# Mutating a minibinder against a DUF7832 protein

The surface this binder covers is a patchwork of loops and short helical stretches, offering two aromatic rings, a histidine, a cysteine and several acidic side chains. It belongs to a DUF7832 domain-containing protein from Mycobacteriaceae, and a 63-residue minibinder meets it mainly with its first two helices.

Target sequence: MPIDDAGWHYDTCSEHGLHRDHAATHIGMFFAWLAHHGLANQDNVDIAALLDRSLTPGSFLLQRYCGEIHGFMITTRGWAFSKASYRAYLEMYRHIPIIAQYPVTYAAPDTWDTYDAVAPTIQQTYAVFCAQTE

Starting binder: MTPEQKKVFPLLLFIVKRRLGDQLSPDELFEIFMEDPEKMKGFLANEEAFIAFIREFIRRRDQ

Predicted complex (target, then binder):
Amino acid sequence: MPIDDAGWHYDTCSEHGLHRDHAATHIGMFFAWLAHHGLANQDNVDIAALLDRSLTPGSFLLQRYCGEIHGFMITTRGWAFSKASYRAYLEMYRHIPIIAQYPVTYAAPDTWDTYDAVAPTIQQTYAVFCAQTE
Amino acid sequence: MTPEQKKVFPLLLFIVKRRLGDQLSPDELFEIFMEDPEKMKGFLANEEAFIAFIREFIRRRDQ
Repeated sequence: MPIDDAGWHYDTCSEHGLHRDHAATHIGMFFAWLAHHGLANQDNVDIAALLDRSLTPGSFLLQRYCGEIHGFMITTRGWAFSKASYRAYLEMYRHIPIIAQYPVTYAAPDTWDTYDAVAPTIQQTYAVFCAQTE
Repeated sequence: MTPEQKKVFPLLLFIVKRRLGDQLSPDELFEIFMEDPEKMKGFLANEEAFIAFIREFIRRRDQ
């Protein structure tokens, strides 16, 4: 089972008049954070485009990994973090001001400005996870 | 994975998704790929042979 899958969100995007690529935005933001923090498995995934920002986080995941986060893509610690925290991330994601201004969370743009607004939330959930596992 | 293998694997993954949908997960394809990456690279030149190979894997898995 992947951590999340853009395909699970396609119907919701369609119901709100959004292109299905919007289904990957929140997923890509999470993976981009993992990549910047040593939790993507760089033995198996080339993350250069996330580090140099040449692809946006949603587009990276769609173009390279079919809009899905699977186990081979992340480290053992990254997997443990994701399983513990991903649902909390989704709940907090919808309340981030840059996201919350849209009628539905899927409407938020797949941009690095969105990532910069989202990343502190993910960082906070990681800090909680680390405190609990020490 | 070598840098070349990191470029090859996503291409095979897109073929699997386009031709077979969710019948093979990305983690399953990763396991297959890492058993013989050079053989899998060769499948880029022959998509029909690749899909036949993956269908045989699926058939054996589902027995």

All structures and outcomes here are a model's view of the interface, with nothing measured in a laboratory. Each candidate is compared with the parent sequence, the leading design at that point, which changes only when mutations are carried forward. Mutated residues are the binder's, and the partners they touch are the target's.

## Arginine in place of Lys6, proline in place of Glu47

Lys6, in the first helix, hydrogen-bonds to the Gln42 backbone and lies along the target loop from Asp43 to Asp46. Glu47, in the fourth helix, has no lasting partner. What do arginine and proline do here?

Prediction: Binding is expected to stay about the same, and the parent stands. Arg6 covers the same loop, moving its hydrogen bond to the Asp43 backbone, while Pro47 stays off the target. Either positive side chain seems to suit this acidic stretch.

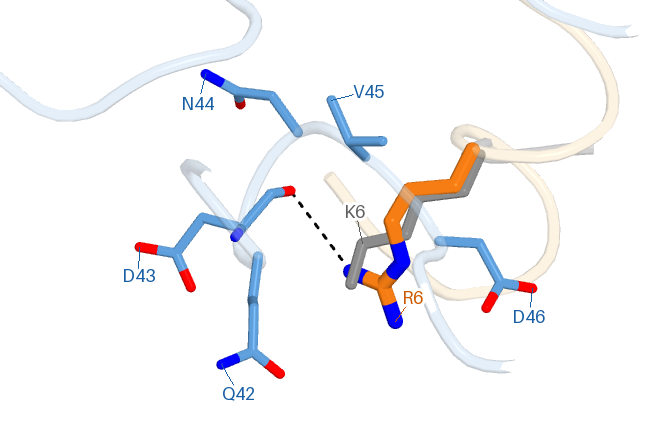
Arginine in place of Lys6 beside target residues Gln42 to Asp46, with the old side chain gray, the new one orange and the target blue. Only one of the repeated predictions is pictured each time, with dashes for its possible hydrogen bonds; the text follows the consensus of the predictions, so the two can differ.

## Tryptophan in place of both Phe9 and Asp27

Phe9 rests against Phe72. Asp27, in the second helix, touches His70 and hydrogen-bonds to the backbone of Gly71 and Phe72. How do two tryptophans fare?

Prediction: The calculation strongly disfavors them and finds no reliable binding arrangement. Crowding or the loss of aspartate's hydrogen bonds could be responsible.

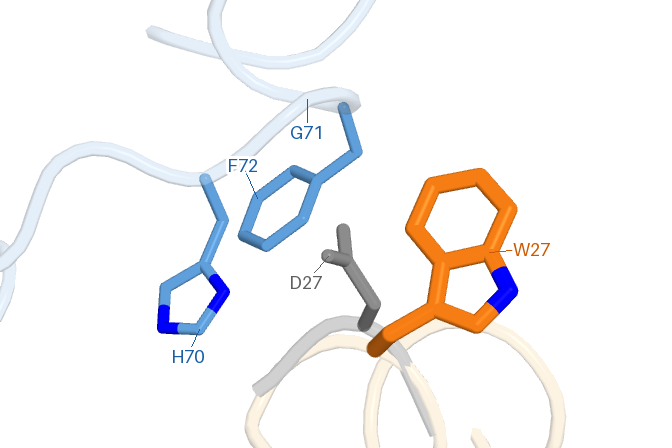
Tryptophan in place of Asp27, near target His70, Gly71 and Phe72.

## Glutamine in place of Leu11

Leu11 sits in the first helix without steady target contact. Does a polar residue here matter?

Prediction: Glutamine is predicted to improve binding and is carried forward. It makes no steady contact either, so the interface does not explain the gain.

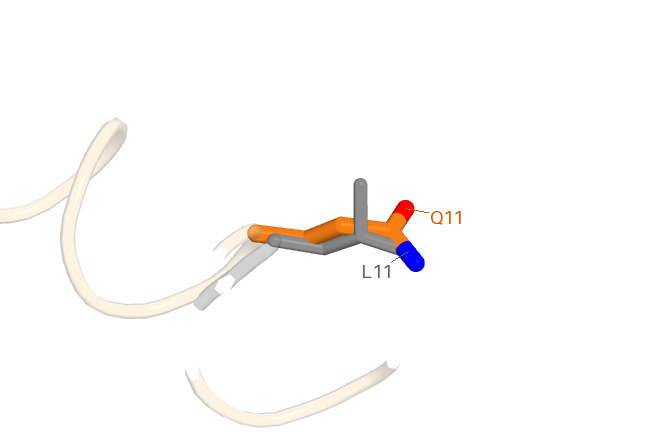
Glutamine in place of Leu11, with no target residue close enough to draw.

## Arginine in place of Lys17

Lys17, further along the first helix, touches Cys66 and forms a salt bridge with Glu68. Is arginine interchangeable with it?

Prediction: The mutation is expected to reduce affinity. Both contacts survive, leaving the cause unclear, though arginine's broader tip may fit less comfortably.

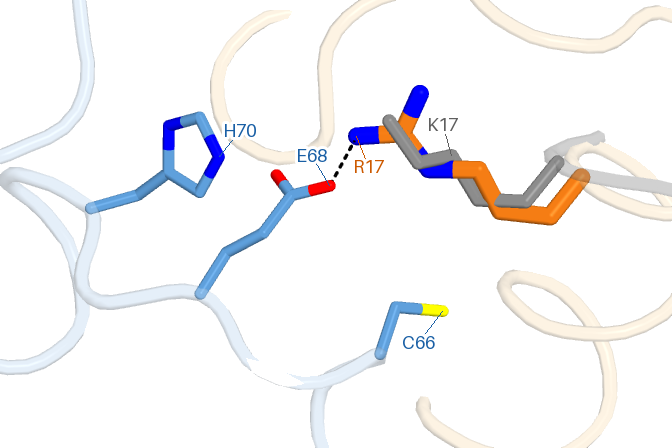
Arginine in place of Lys17, near target Cys66, Glu68 and His70.

## Aspartate in place of Lys6, histidine in place of Phe14

Lys6 lies along the acidic loop, and Phe14, in the first helix, covers Gln63, Arg64 and Cys66. What follows from reversing one charge and making the ring polar?

Prediction: This candidate is predicted to impair binding severely, and no dependable complex emerges. Asp6 plausibly repels the target's Asp43 and Asp46, but histidine may contribute too.

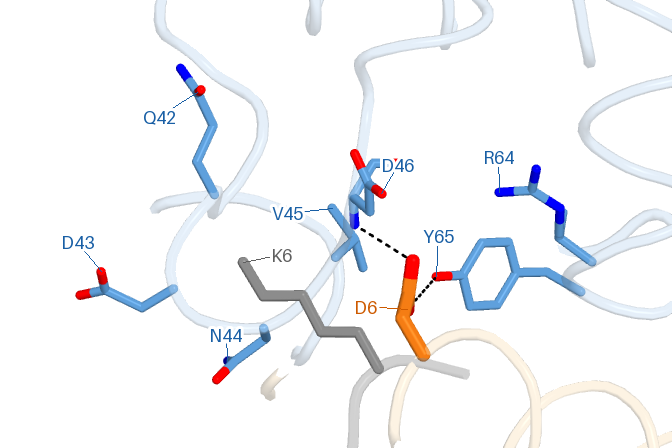
Aspartate in place of Lys6, with target Gln42 to Asp46, Arg64 and Tyr65.

## Isoleucine in place of Val8, lysine in place of Phe14

Val8 has no regular partner, while Phe14 lies over Gln63, Arg64 and Cys66. How does this pair compare with the parent?

Prediction: It is disfavored by the calculation. Ile8 remains off the target, and Lys14 trades the ring's packing for a hydrogen bond to the Gln63 backbone. That may be a poor exchange, although its effect is not isolated.

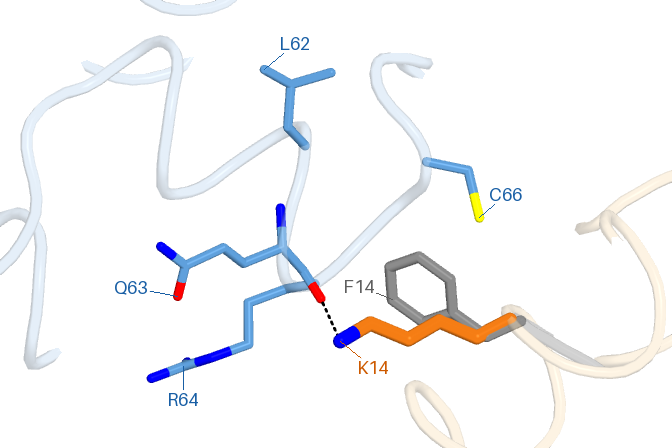
Lysine in place of Phe14, beside target Leu62, Gln63, Arg64 and Cys66.

## Arginine in place of Leu13, lysine in place of Phe14

Leu13 nestles against Tyr65 and Cys66, next to Phe14's patch. What happens when both become positively charged?

Prediction: A large drop in affinity is expected. Arg13 keeps leucine's partners, adding a hydrogen bond to the Tyr65 backbone and a salt bridge with Glu68, and Lys14 again bonds to Gln63. The binder's Pro26 gains Phe72, while its Pro10 loses Arg64. The new polar bonds may not repay the cost of placing charges on a nonpolar face.

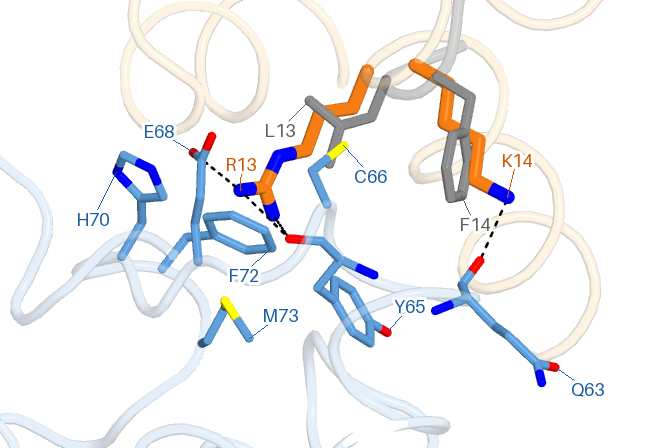
Arginine in place of Leu13 and lysine in place of Phe14, near target Gln63, Tyr65, Cys66 and Glu68.

## Histidine in place of Asp27

Asp27 hydrogen-bonds to the backbone of Gly71 and Phe72. Can histidine do that job?

Prediction: Histidine is predicted to impair binding. It only grazes His70 and Phe72, and the hydrogen bonds disappear, though the binder's Phe9 gains Tyr65. A compact carboxylate probably suits these backbone groups better.

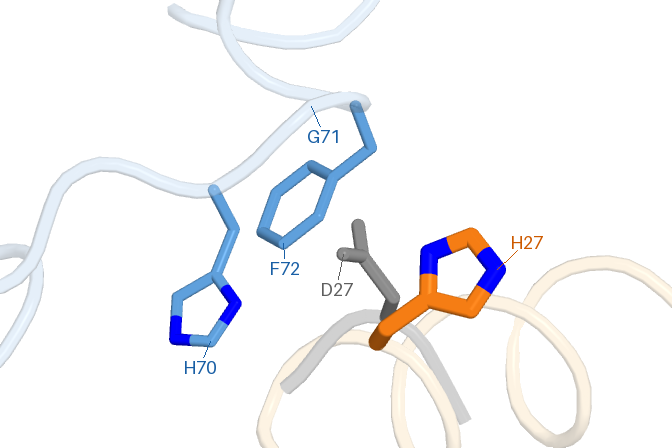
Histidine in place of Asp27, near target His70, Gly71 and Phe72.

## Methionine in place of Lys6

Lys6 offers the Gln42 to Asp46 loop both a long chain and a charged tip. Is methionine's length alone enough?

Prediction: The calculation disfavors it. Met6 lies along Asp43 to Asp46 but makes no hydrogen bond. Since the arginine candidate held level, a positive, hydrogen-bonding tip appears to matter.

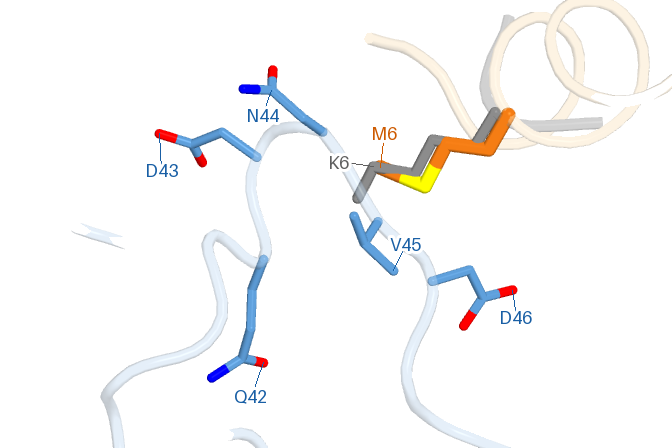
Methionine in place of Lys6, along target Gln42 to Asp46.

## Methionine in place of Phe14, glycine in place of Pro26

Phe14 covers Gln63, Arg64 and Cys66, and Pro26, in the second helix, touches His70. What comes of replacing both rings?

Prediction: The pair is predicted to improve binding greatly, and both mutations are carried forward. Met14 rests on Cys66, Gly26 just brushes His70 and Phe72, and the binder's Lys17 gains a salt bridge with Asp5. Less bulk may let the helices settle better, but neither mutation can be credited alone.

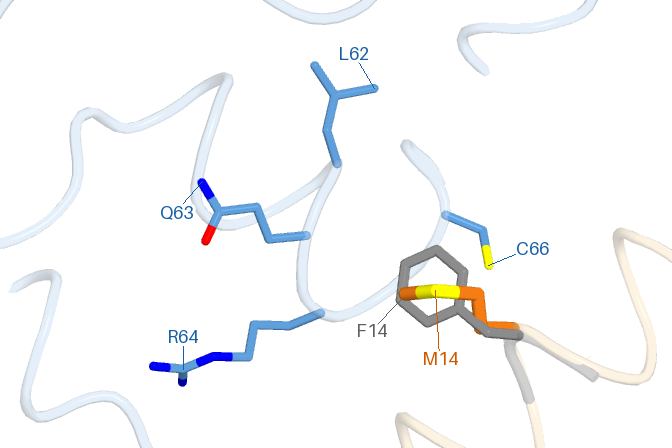
Methionine in place of Phe14, beside target Leu62, Gln63, Arg64 and Cys66.

## Alanine in place of Pro10

Pro10, in the first helix, sits against Arg64 and Tyr65. How does alanine, a classic helix former, compare?

Prediction: It is expected to reduce affinity sharply. Ala10 hardly reaches Arg64 and loses Tyr65, and the binder's Lys6 loses Asp43. Proline's ring probably supplies a fit that a methyl group cannot.

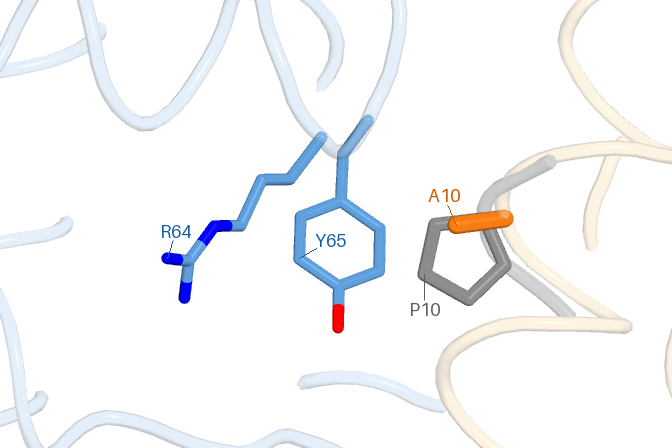
Alanine in place of Pro10, facing target Arg64 and Tyr65.

## Isoleucine in place of both Leu13 and Phe30

Leu13 touches Tyr65 and Cys66, while Phe30, in the second helix, meets Asn44 and Phe72. Does isoleucine suit these sites?

Prediction: This candidate is disfavored by the calculation. Ile13 exchanges Cys66 for Phe72, Ile30 keeps both partners, and the binder's Lys6 loses Val45. Branching close to the backbone may be awkward in either helix.

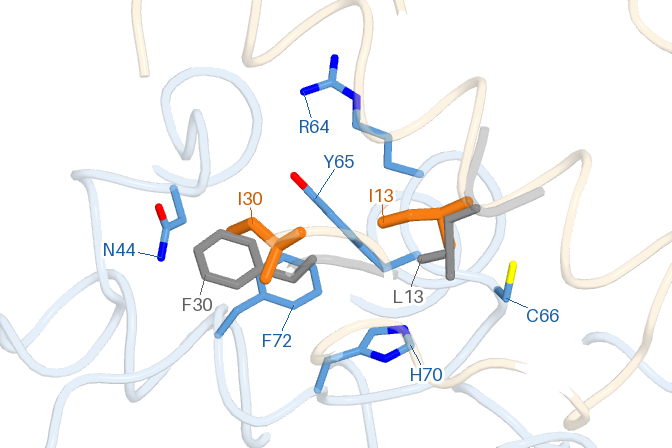
Isoleucine in place of Leu13 and Phe30, near target Asn44, Tyr65, Cys66 and Phe72.

## Methionine in place of Phe9

Phe9 meets Phe72 ring to ring. What does a flexible chain do there?

Prediction: Methionine is expected to enhance affinity and joins the parent sequence. It keeps the Phe72 contact, though the binder's Lys6 loses Val45. No new partner explains the gain, but methionine may mold to the ring more easily.

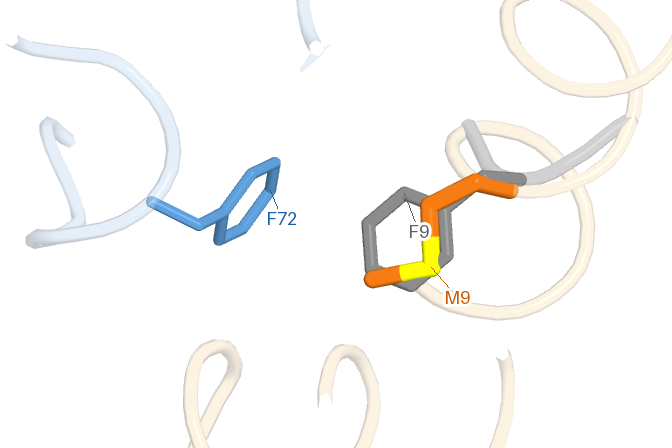
Methionine in place of Phe9, beside target Phe72.

## Tyrosine in place of Met1, methionine in place of Gly26

Met1, at the binder's tip, touches Asn44 and shares a backbone hydrogen bond with Asp43. Gly26 skims His70 and Phe72. What does added bulk bring?

Prediction: The calculation strongly disfavors the pair. Met26 reaches Tyr65, Glu68, His70 and Phe72, but Tyr1 loses the hydrogen bond and only grazes the loop. Among other shifts, the binder's Met9 leaves Phe72 and its Asp27 trades a bond to Gly71 for one to His70. Filling space at position 26 may displace useful contacts, though tyrosine could also be responsible.

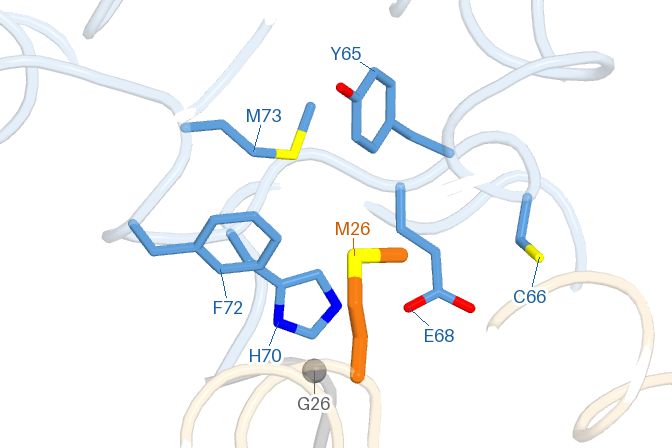
Methionine in place of Gly26, near target Tyr65, Glu68, His70 and Phe72.

## Leucine in place of Pro10

Pro10 contacts Arg64 and Tyr65. Can a larger nonpolar residue stand in?

Prediction: Leucine is predicted to impair binding markedly. It keeps both partners, while the binder's Lys6 shifts from Asp46 to Val45. Taken with alanine, this suggests that proline's shape or backbone constraint is what counts.

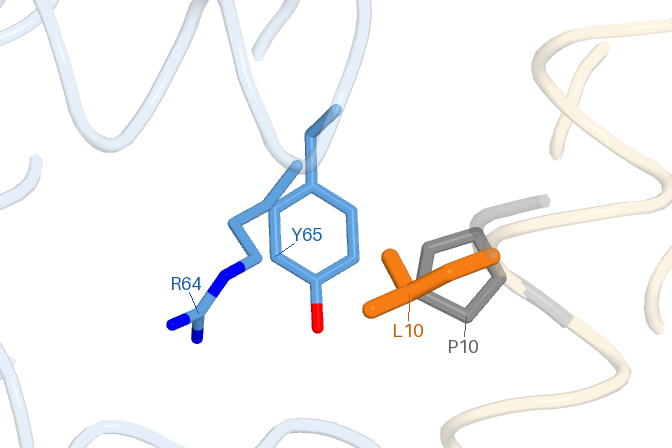
Leucine in place of Pro10, facing target Arg64 and Tyr65.

## Leucine in place of Pro10, serine in place of Asp27

Pro10 lies on Arg64 and Tyr65, and Asp27 bonds to the Gly71 and Phe72 backbone. How does leucine fare alongside serine?

Prediction: Affinity is expected to fall far below the parent's, with no trustworthy docking. Leucine alone is already costly, so serine's share is uncertain.

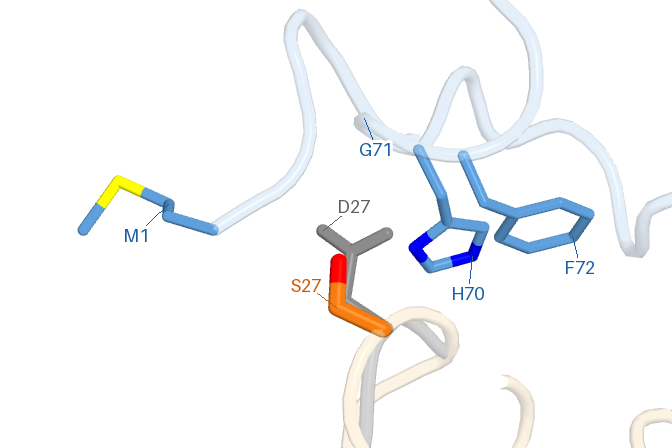
Serine in place of Asp27, laid onto the parent's pose near target His70, Gly71 and Phe72.

## Isoleucine in place of Met1, tyrosine in place of Lys17

Met1 holds Asp43 and Asn44, while Lys17 touches Cys66 and pairs with Asp5 and Glu68. What do these replacements do?

Prediction: They are heavily disfavored by the calculation, which settles on no convincing complex. Tyrosine cannot form the salt bridges, a plausible cause, but isoleucine may share the blame.

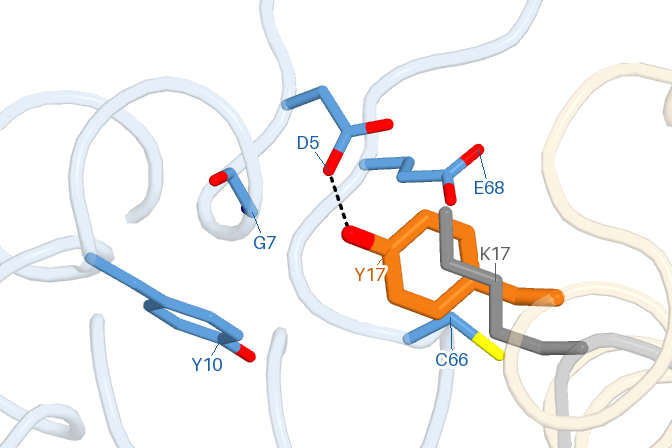
Tyrosine in place of Lys17, near target Asp5, Cys66 and Glu68.

## Methionine in place of Phe30

Phe30 leans on Asn44 and Phe72. Does this site need a ring?

Prediction: Binding is predicted to be essentially unchanged, so the parent keeps phenylalanine. Met30 reaches the same partners, suggesting that a flexible nonpolar chain serves equally well.

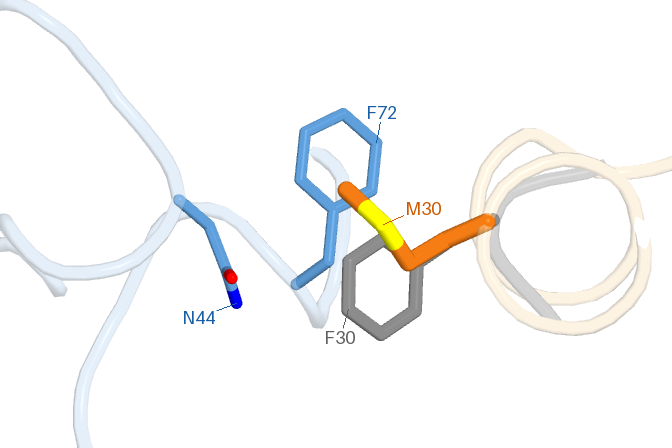
Methionine in place of Phe30, beside target Asn44 and Phe72.

## Methionine in place of Leu13, aspartate in place of Asn46

Leu13 now touches Tyr65, Cys66 and His70. The binder's Asn46, in a loop, has no lasting partner. How does this pair perform?

Prediction: It is favored by the calculation, and both mutations are carried forward. Met13 lies against Tyr65 and Phe72, the new aspartate stays off the target, and the binder's Asp27 gains His70. Isoleucine reached the same rings in a disfavored candidate, so methionine's flexibility may help, though the aspartate could contribute.

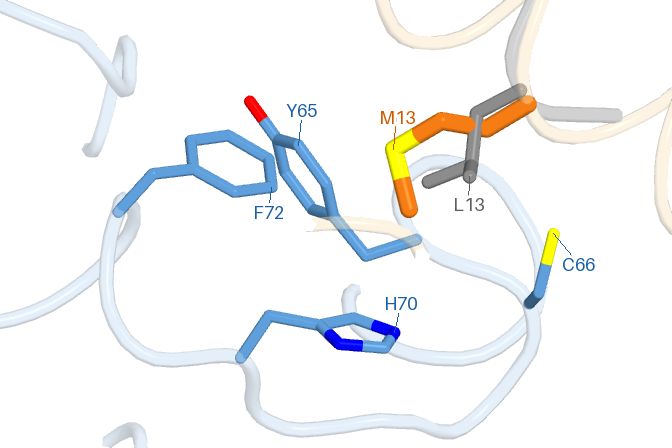
Methionine in place of Leu13, near target Tyr65, Cys66, His70 and Phe72.

## What this target wants

That last candidate is the best overall, with a confidently modelled interface and predicted binding far better than the start's. It carries Met9, Gln11, Met13, Met14, Gly26 and Asp46.

Final binder: MTPEQKKVMPQLMMIVKRRLGDQLSGDELFEIFMEDPEKMKGFLADEEAFIAFIREFIRRRDQ

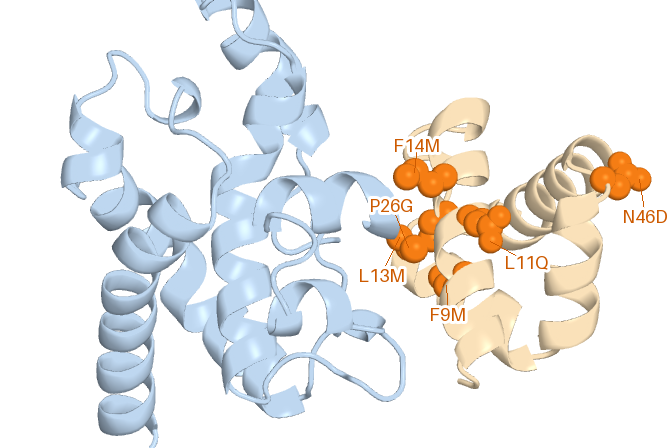
The final complex, with the target pale blue, the binder pale orange and side chains that differ from the start as orange spheres.

The predictions favor a pliable nonpolar face over the target's Tyr65, Cys66 and Phe72: methionine at binder positions 9, 13 and 14, phenylalanine or methionine at 30, and proline specifically at 10. Glycine at 26 and methionine at 14 are supported only as a pair, as are methionine at 13 and aspartate at 46. Glutamine at 11 is favored without a steady contact.

Around that face, they favor lysine or arginine at 6 for the acidic loop, lysine at 17 for the target's Asp5 and Glu68, and aspartate at 27 for the Gly71 and Phe72 backbone. The binder's Met1 holds the edge at Asp43 and Asn44, and both candidates replacing it fare poorly.

The calculations argue against replacing Pro10 or Asp27, removing the positive charge at 6, putting charges at 13 and 14, or adding bulk near the target's His70 and Phe72, though the last two warnings rest largely on paired mutations. On this surface, a close fit appears to matter more than extra contacts.